Client: What surface does this antibody Fv cover on its target, the YdeI/OmpD-associated family protein from Actinomycetes?

The target sequence is: MRGRHLLGLSNANRQAAGVAIGDEVEVEVELDTQPRVVVEPPDFARALDDDPVARAAYDGLAYSRKREHVRAIESAKSPDTRRRRIEKAIATLRD

The starting design is: VH: QVQLVQSGAEVKKPGASVKVSCKASGYTFTDDIMHWVRQAPGQGLEWMGYILPDTGNTNYHQNFKDRVTMTRDTSISTAYMELSRLRSDDTAVYYCARSSLGYDEDDRSPPWGQGTTVTVSS VL: DIVMSQSPSSLSASVGDRVTITCKSSQSIEDDYDGDQLLAWYQQKPGKSPKLLIYWGSNRASGVPDRFSGSGSGTDFTLTISSLQPEDFATYYCQQNHDDITFGQGTKLEIK

Co-folded model of the target and the binder:
């Protein structure tokens, strides 16, 4: 997900300490949009790179979908469960 | 064909150490977790720990933590389990095994090694 | 450790019988993420390595005859052999891998 629009109101007060009564104050609402990058765990990245169809599908996912895959993998309580979740992610991405 | 081939039987005295090897073939050794499990005569299966062959990271069951060391040599696709300060109740068959939860339908079964009998007697 | 309790510890049966073996875990071994049951069943014959029969609670491993079935969820699991064959006399183990691996104590199935 690339957001050009982060709900961070930049209150660009062009007025210093001397606000004139009766003046119109133009407030520019600026959303602070930063690129969101989901860091791929190395084992997941390797599995993706070994499967070009899955890699292409994953790279095309929105940020939130990528984050769901990574959170599922990283929340595993054992390395065996982690491997299983990686394999399920790859299978899902191929479909 | 996935195979795990273990070193041969060992006879040891109390206080000695034993190092069992497990050579993997038919799959990429660094892609899977290697577990060690033992079975004393007439008893059930007892999990000892695992090694992640890609990093060398280990996790040992509390019962073995002070005496077991698991290592690997990725250049020859081989895992090792060393148990020190042996006692007579360490007499068992020692297995290396791939995970059942990581069952890979492409290789049709997760293998267990054939087992290594370690006998500890005075 | 998650304790896996099998019952019975031993059992005698005849060829053709329907056999059930149960395994209870001390806490749920359901995957909190996707609901899969992180349980396996193994068969072991004397002098041989364990052989995987059932993975993820109910899935038969490749080459395992369809007379073997696994069922259950959470903490209560069952292995069923629908019509016992001579080659099925062995010891059976359940195994969880929700956390670090633990095995049930085993069920020895003997010919009557």
């Amino acid at each position: 997900m690339r957001g050009r629009h982060l709900l961070g109101l930049s209150n660009a007060n062009r007025q210093a300490a001397g606000v004139a009564i009766g003046d119109e104050v133009e407030v520019e609402v600026e959303l602070d949009t930063q690129p969101r990058v989901v860091v791929e765990p190395p084992d997941f990245a390797r599995a993706l790179d070994d499967d070009p169809v899955a890699r292409a599908a994953y790279d095309g996912l929105a940020y939130s979908r990528k984050r769901e895959h990574v959170r599922a993998i990283e929340s595993a309580k054992s390395p065996d469960t982690r491997r299983r979740r990686i394999e399920k992610a790859i299978a899902t991405l191929r479909d | 064909q996935v195979q795990l081939v273990q070193s041969g039987a060992e006879v040891k005295k109390p206080g000695a150490s034993v190092k069992v090897s497990c050579k993997a073939s038919g799959y990429t050794f660094t892609d899977d977790i290697m577990h060690w499990v033992r079975q004393a005569p007439g008893q059930g299966l007892e999990w000892m720990g695992y090694i992640l062959p890609d990093t060398g990271n280990t996790n040992y069951h509390q019962n073995f933590k002070d005496r077991v060391t698991m290592t690997r040599d990725t250049s020859i696709s081989t895992a090792y389990m060393e148990l020190s300060r042996l006692r007579s109740d360490d007499t068992a068959v020692y297995y290396c095994a791939r995970s059942s939860l990581g069952y890979d339908e492409d290789d049709r079964s997760p293998p267990w090694g054939q087992g290594t009998t370690v006998t500890v007697s005075s | 450790d998650i304790v896996m309790s099998q019952s019975p510890s031993s059992l005698s049966a005849s060829v053709g019988d329907r056999v059930t073996i149960t395994c209870k875990s001390s806490q749920s071994i359901e995957d909190d993420y996707d609901g899969d049951q992180l349980l396996a069943w193994y068969q072991q014959k004397p002098g041989k390595s364990p052989k995987l029969l059932i993975y993820w609670g109910s899935n038969r491993a490749s080459g395992v005859p369809d007379r073997f079935s696994g069922s259950g969820s959470g903490t209560d699991f069952t292995l069923t052999i629908s019509s016992l064959q001579p080659e099925d006399f062995a010891t059976y183990y359940c195994q969880q891998n929700h956390d670090d691996i633990t095995f049930g104590q085993g069920t020895k199935l003997e010919i009557k």

Consultant: It covers a short loop and the adjoining helical surface, a patch rich in arginine and lysine. The structures and the effects on binding are all computational judgments, and none is measured. Numbering runs sequentially along each chain; binder residues carry VH or VL, and the others belong to the target. VH meets target Pro79, Asp80 and Arg83, while the acidic first loop of VL faces Lys77, Arg84, Arg85 and Lys88. Each round is compared with the incumbent, the best design so far.

Client: The first round is VH Ile33Gln. That CDR-H1 isoleucine rests against target Pro79, Asp80 and Arg83. How does glutamine fare?

Consultant: It is predicted to be deleterious, so the starting design stays. The variant has no reliable pose, but a plausible reason is that a polar amide substitutes poorly for a branched hydrocarbon beside the proline ring.

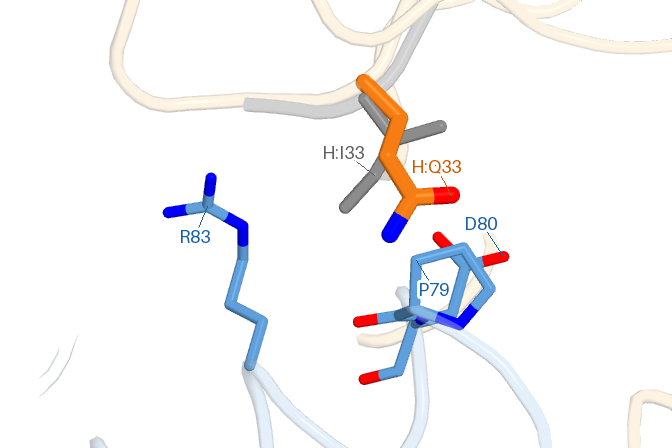
VH Ile33Gln laid onto the incumbent's pose, with the old side chain in gray, the new one in orange, and target Pro79, Asp80 and Arg83 in blue. These views use one predicted model apiece and draw its polar contacts as dashes; only those that persist from model to model count as bonds in the text.

Client: What about VH Thr30Ser, in the same loop? The threonine has no consistent contact with the target.

Consultant: The replacement is predicted to be neutral and is not kept. Serine makes no lasting contact either, so the missing methyl group probably matters little to the interface.

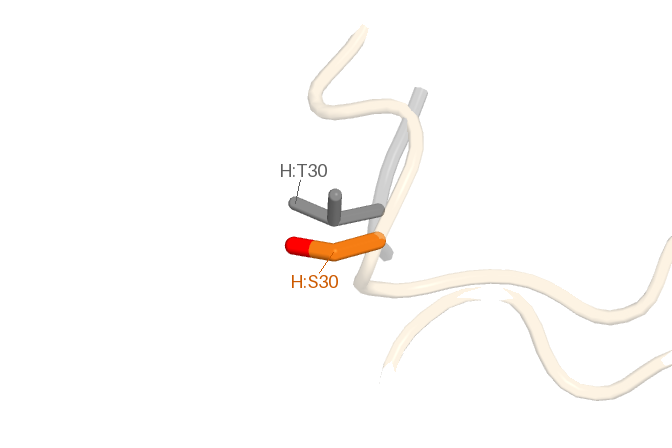
VH Thr30Ser, with no target residue near enough to be drawn.

Client: VL Asp31, in CDR-L1, forms salt bridges with target Arg84 and Arg85. What happens with VL Asp31Phe?

Consultant: That is predicted to be severely damaging, and the incumbent stands. The new contacts are uncertain. Phenylalanine cannot pair with either arginine's charge, and I suspect that loss, perhaps together with the ring's bulk, is responsible.

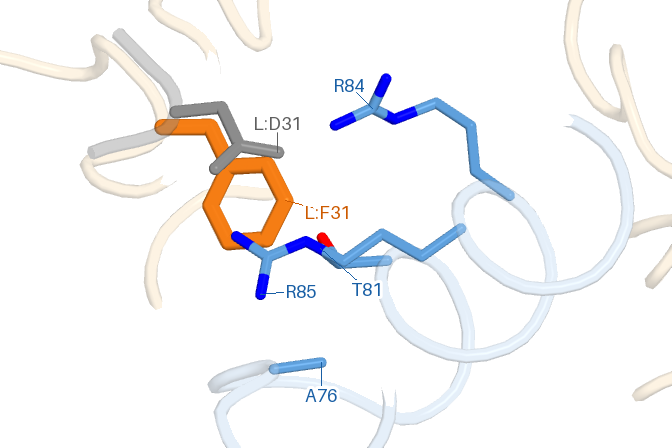
VL Asp31Phe laid onto the incumbent's pose, with target Ala76, Thr81, Arg84 and Arg85.

Client: And VL Leu38Ile? This CDR-L1 leucine lies against target Arg84.

Consultant: It is predicted to be tolerated, with no gain, so leucine remains. Isoleucine lies against Arg84 too, which suggests that this contact is indifferent to where the side chain branches.

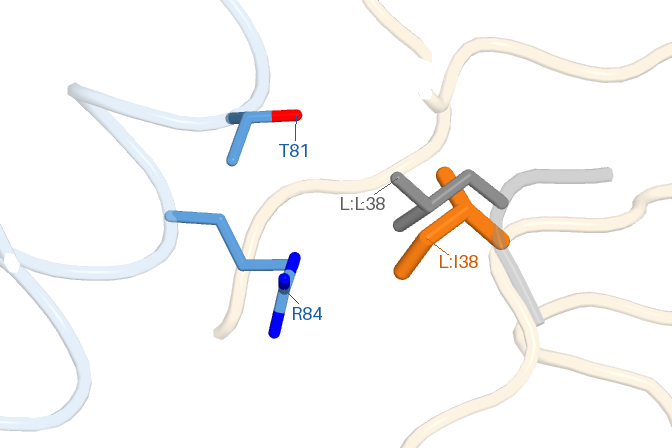
VL Leu38Ile beside target Thr81 and Arg84.

Client: The next round is VH Tyr50Glu + VL Asp34Glu. The CDR-H2 tyrosine sits against target Pro79, and the CDR-L1 aspartate pairs with Arg84 and Lys88.

Consultant: The pair is predicted to be strongly deleterious and is dropped. No dependable pose emerges. Glutamate may be a poor partner for a proline that had an aromatic ring against it, or the longer VL acid may misplace its charge. This round cannot separate the two effects.

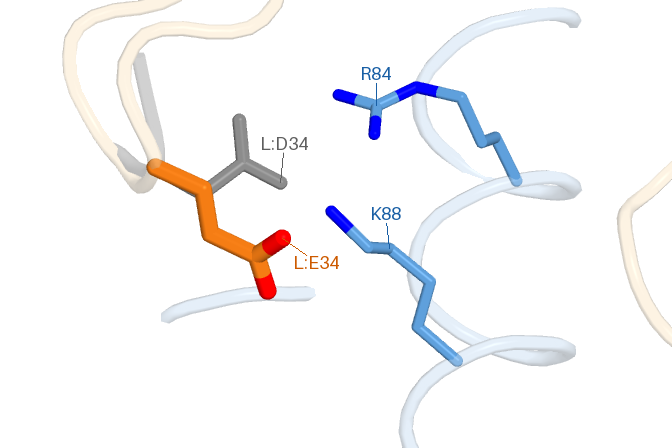
VL Asp34Glu laid onto the incumbent's pose, with target Arg84 and Lys88.

Client: How about VL Leu38Tyr + VL His98Trp? The leucine contacts target Arg84, while the CDR-L3 histidine only grazes Lys77 and Ser78.

Consultant: Together they are predicted to be damaging, and neither is kept. The variant cannot be placed with confidence. Both replacements add bulk, so crowding is a reasonable guess, though it could arise at either position.

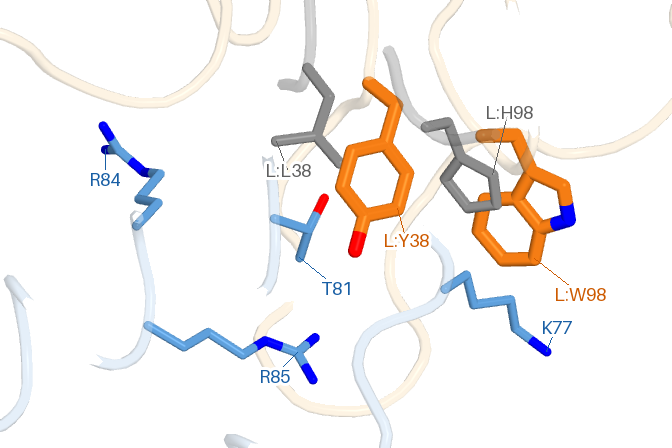
VL Leu38Tyr + VL His98Trp with target Lys77, Thr81, Arg84 and Arg85.

Client: Back at the isoleucine that meets target Pro79, Asp80 and Arg83, what does VH Ile33Lys do?

Consultant: It is predicted to be highly deleterious, leaving the incumbent in place. Lysine might in principle pair with Asp80, but there is no trustworthy pose to support that. Like glutamine, it probably sacrifices nonpolar packing, and a positive charge near Arg83 could explain the larger penalty.

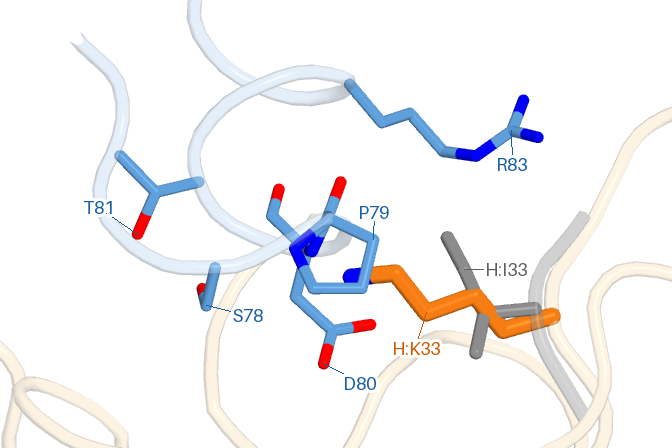
VH Ile33Lys laid onto the incumbent's pose, with target Ser78, Pro79, Asp80, Thr81 and Arg83.

Client: Then comes VH His35Tyr + VL Asp34Glu. The CDR-H1 histidine hydrogen-bonds to target Asp80, and the aspartate bridges to Arg84 and Lys88.

Consultant: This combination is predicted to be deleterious and is set aside. Its geometry is unresolved, though tyrosine may be too long to preserve the bond to Asp80. VL Asp34Glu has now appeared in two losing pairs, but without a round of its own its share is unknown.

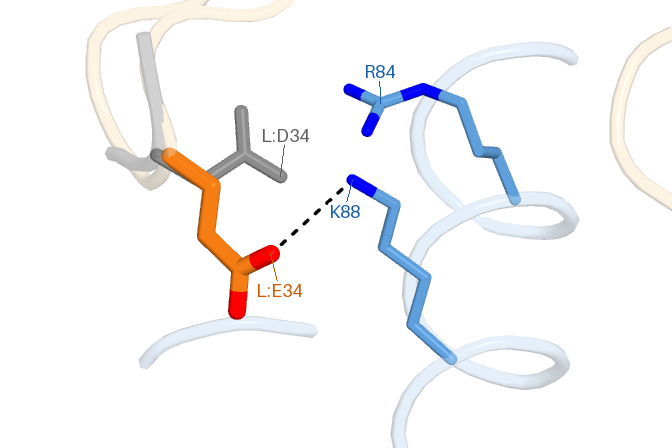
VL Asp34Glu with target Arg84 and Lys88.

Client: VL Asp36, also in CDR-L1, leans on target Arg84 and forms salt bridges with it and Lys88. What is the call on VL Asp36Asn?

Consultant: It is predicted to be neutral, so the starting design is still the incumbent. Asparagine loses both bridges and only brushes Arg84. Meanwhile VL Asp32 gains a bridge to Arg85, VL Tyr33 meets Lys88, and VL Asn97 adds a backbone hydrogen bond with Thr81. These may compensate, and the charge at this position appears dispensable.

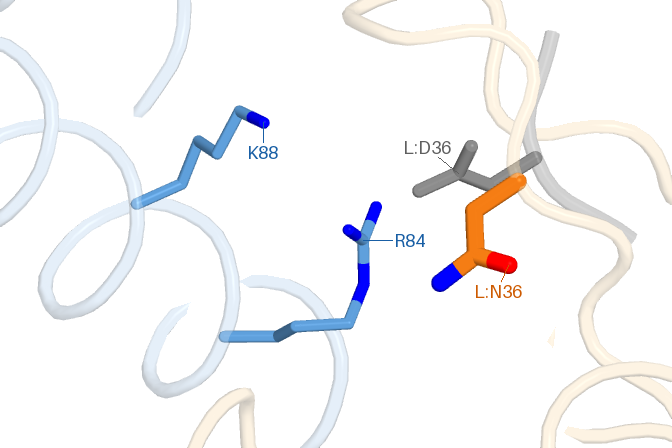
VL Asp36Asn with target Arg84 and Lys88.

Client: What about VH Asp104Arg? That CDR-H3 aspartate has no regular partner on the target.

Consultant: The replacement is predicted to be beneficial, and this variant becomes the incumbent. Arginine lies against target Glu87 and makes a backbone hydrogen bond with it, although it also approaches the positive Arg83. Its reach and charge probably suit this acidic spot on an otherwise basic surface well enough to outweigh the repulsion.

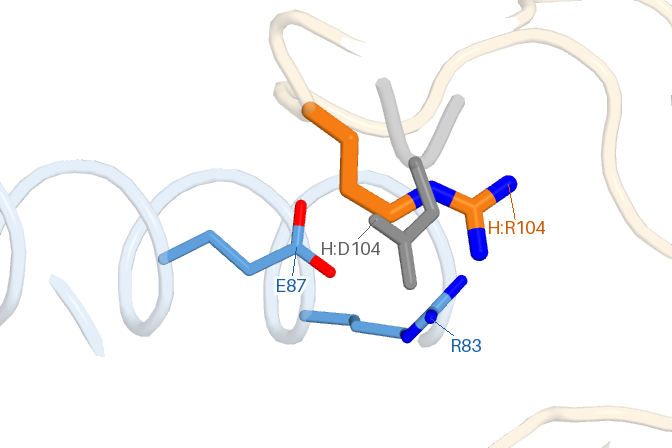
VH Asp104Arg with target Arg83 and Glu87.

Client: On that incumbent comes VH Asp32Glu + VL Tyr33Thr. The aspartate presses against target Arg83 and pairs with its charge, close to the negative Asp80. The tyrosine covers Ala72 and Arg85.

Consultant: The pair is predicted to be damaging and is not carried forward. Glutamate keeps the salt bridge to Arg83 but loses the packing. Threonine touches and hydrogen-bonds to Arg85 but leaves Ala72, and VL Trp56 gains contact with Lys88. Poorer packing at either replaced position could account for the result.

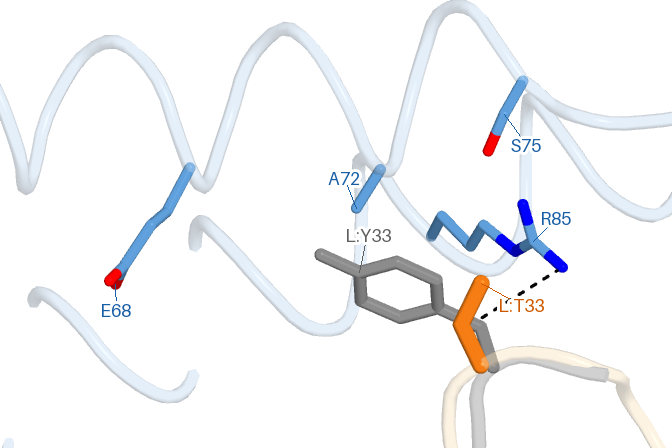
VL Tyr33Thr with target Glu68, Ala72, Ser75 and Arg85.

Client: And VL Asp32Glu, on the other chain? This aspartate forms a salt bridge with target Lys77.

Consultant: It is predicted to be advantageous and joins VH Arg104 in the incumbent. Glutamate switches partners, from Lys77 to Arg85. Nearby, VL Asp34 gains packing against Lys88 and VL Asp36 against Arg84, while VL His98 gains a backbone hydrogen bond with Thr81. The extra methylene may let the acid reach Arg85 while the VL loops settle more closely on the helix.

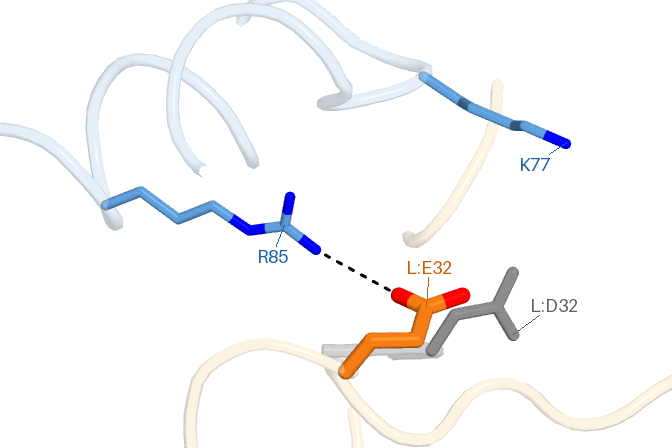
VL Asp32Glu with target Lys77 and Arg85.

Client: Next is VL Asp36Ile + VL Leu38Ala. Both old residues rest on target Arg84, and the aspartate has its bridges to Arg84 and Lys88.

Consultant: The combination is predicted to be beneficial, and both replacements enter the incumbent. Isoleucine lies against Arg84 without the bridges, and alanine hardly reaches it. In CDR-H3, VH Ser100 now contacts and hydrogen-bonds to Arg83 and makes a backbone hydrogen bond with Arg84. VH Asp31 loses its backbone bond with Arg83, VH Ser99 loses its packing against Asp80, and VH Asp32 is no longer near that residue's like charge.

The gain may therefore come from a small reseating of the interface across both chains. Neither replacement can take the credit alone, although the asparagine round already suggests that those bridges can be spared.

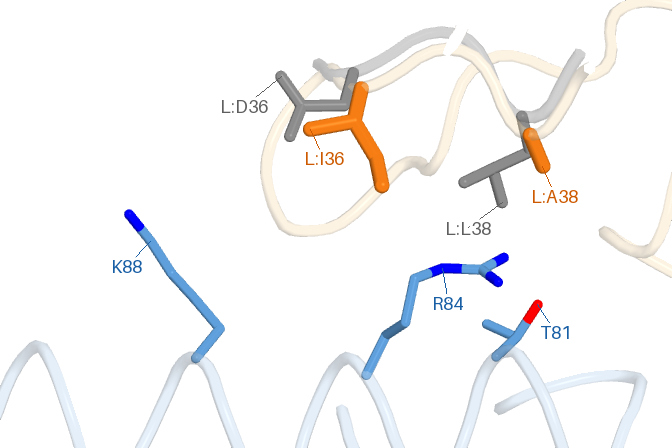
VL Asp36Ile + VL Leu38Ala with target Thr81, Arg84 and Lys88.

Client: What of VH Arg104His + VL Asp99Ser? The arginine now forms a salt bridge with target Glu87 and lies along Arg83, despite their like charges. The CDR-L3 aspartate touches Lys77.

Consultant: That is predicted to be strongly damaging, so the incumbent holds. Histidine only skims Glu87, and serine has no persistent contact. VH Ser100 loses its packing and hydrogen bond with Arg83. There are gains too: VH Ser99 hydrogen-bonds to Asp80, VL Asp31 and VL Trp56 engage Arg84, and VH Arg98 is no longer close to Arg83. Losing the Glu87 bridge is a likely contributor, but the VL replacement may also matter.

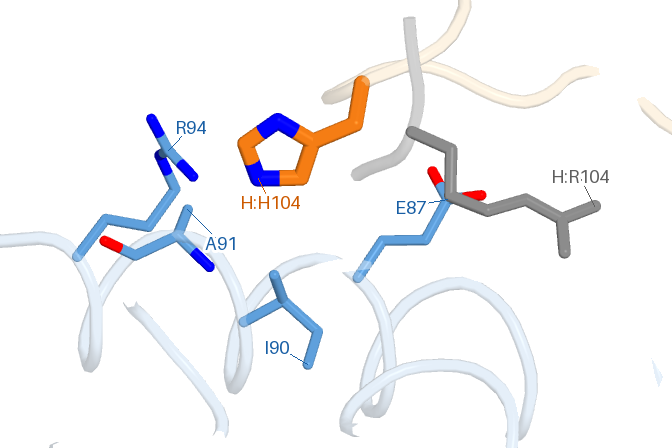
VH Arg104His, with the incumbent laid onto the new pose, beside target Glu87, Ile90, Ala91 and Arg94.

Client: And VH Ser99Arg? In the incumbent, this CDR-H3 serine makes only glancing contact with target Asp80.

Consultant: It is predicted to be severely deleterious, and serine stays. The arginine bridges to Glu87 but brings its charge near Arg83. VL Asp31 gains a bridge to Arg84 and VH Arg98 ends up farther from Arg83, yet VH Ser100 again loses its hold on Arg83. I infer that the large side chain disturbs the loop's fit at a cost that new salt bridges do not repay.

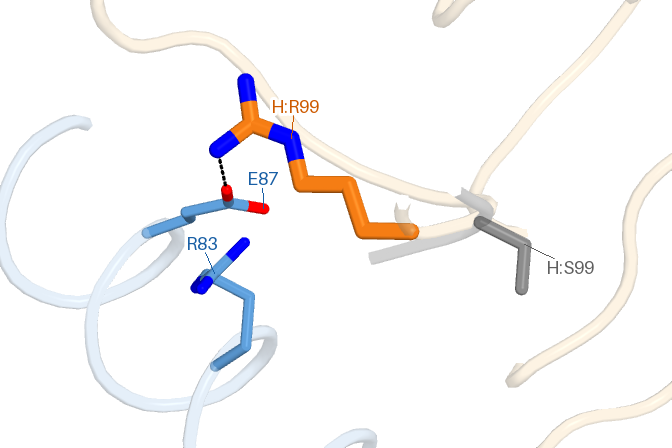
VH Ser99Arg, with the incumbent laid onto the new pose, beside target Arg83 and Glu87.

Client: Which design comes out best overall?

Consultant: The one carrying VH Asp104Arg + VL Asp32Glu + VL Asp36Ile + VL Leu38Ala. Relative to the start, this set is predicted to be highly advantageous, and its interface is modelled with confidence.

Its sequence is: VH: QVQLVQSGAEVKKPGASVKVSCKASGYTFTDDIMHWVRQAPGQGLEWMGYILPDTGNTNYHQNFKDRVTMTRDTSISTAYMELSRLRSDDTAVYYCARSSLGYREDDRSPPWGQGTTVTVSS VL: DIVMSQSPSSLSASVGDRVTITCKSSQSIEDEYDGIQALAWYQQKPGKSPKLLIYWGSNRASGVPDRFSGSGSGTDFTLTISSLQPEDFATYYCQQNHDDITFGQGTKLEIK

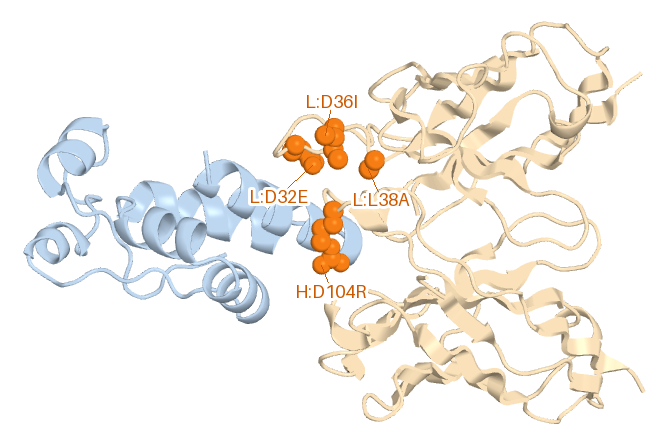
The whole final complex, with the target in pale blue, the binder in pale orange, and the side chains that differ from the start as orange spheres.

Client: So what does this target want from a binder?

Consultant: Around target Pro79, the predictions favor nonpolar and aromatic packing from VH Ile33, VH Tyr50 and VH Leu52, with the most direct evidence for the isoleucine. Beside them, VH His35 offers Asp80 a hydrogen bond. Arg83 is met by the acids VH Asp32 and VH Asp107 and by the small, polar VH Ser100, while Glu87 favors a long, positive side chain at VH position 104.

Arg85 is best served by acids, with aspartate at VL position 31 and glutamate at VL position 32, while VL Tyr33 spreads over Ala72, Arg85 and Lys88. Near Arg84, the predictions favor VL Ile36 together with VL Ala38, so even this basic patch does not call for an acid at every position.

They argue against glutamine or lysine at VH position 33, phenylalanine at VL position 31 and arginine at VH position 99. The losing pairs add more tentative cautions, including replacing the contacting tyrosines or enlarging VL positions 38 and 98 together. Overall, they favor charges that reach a partner while preserving the packing around them.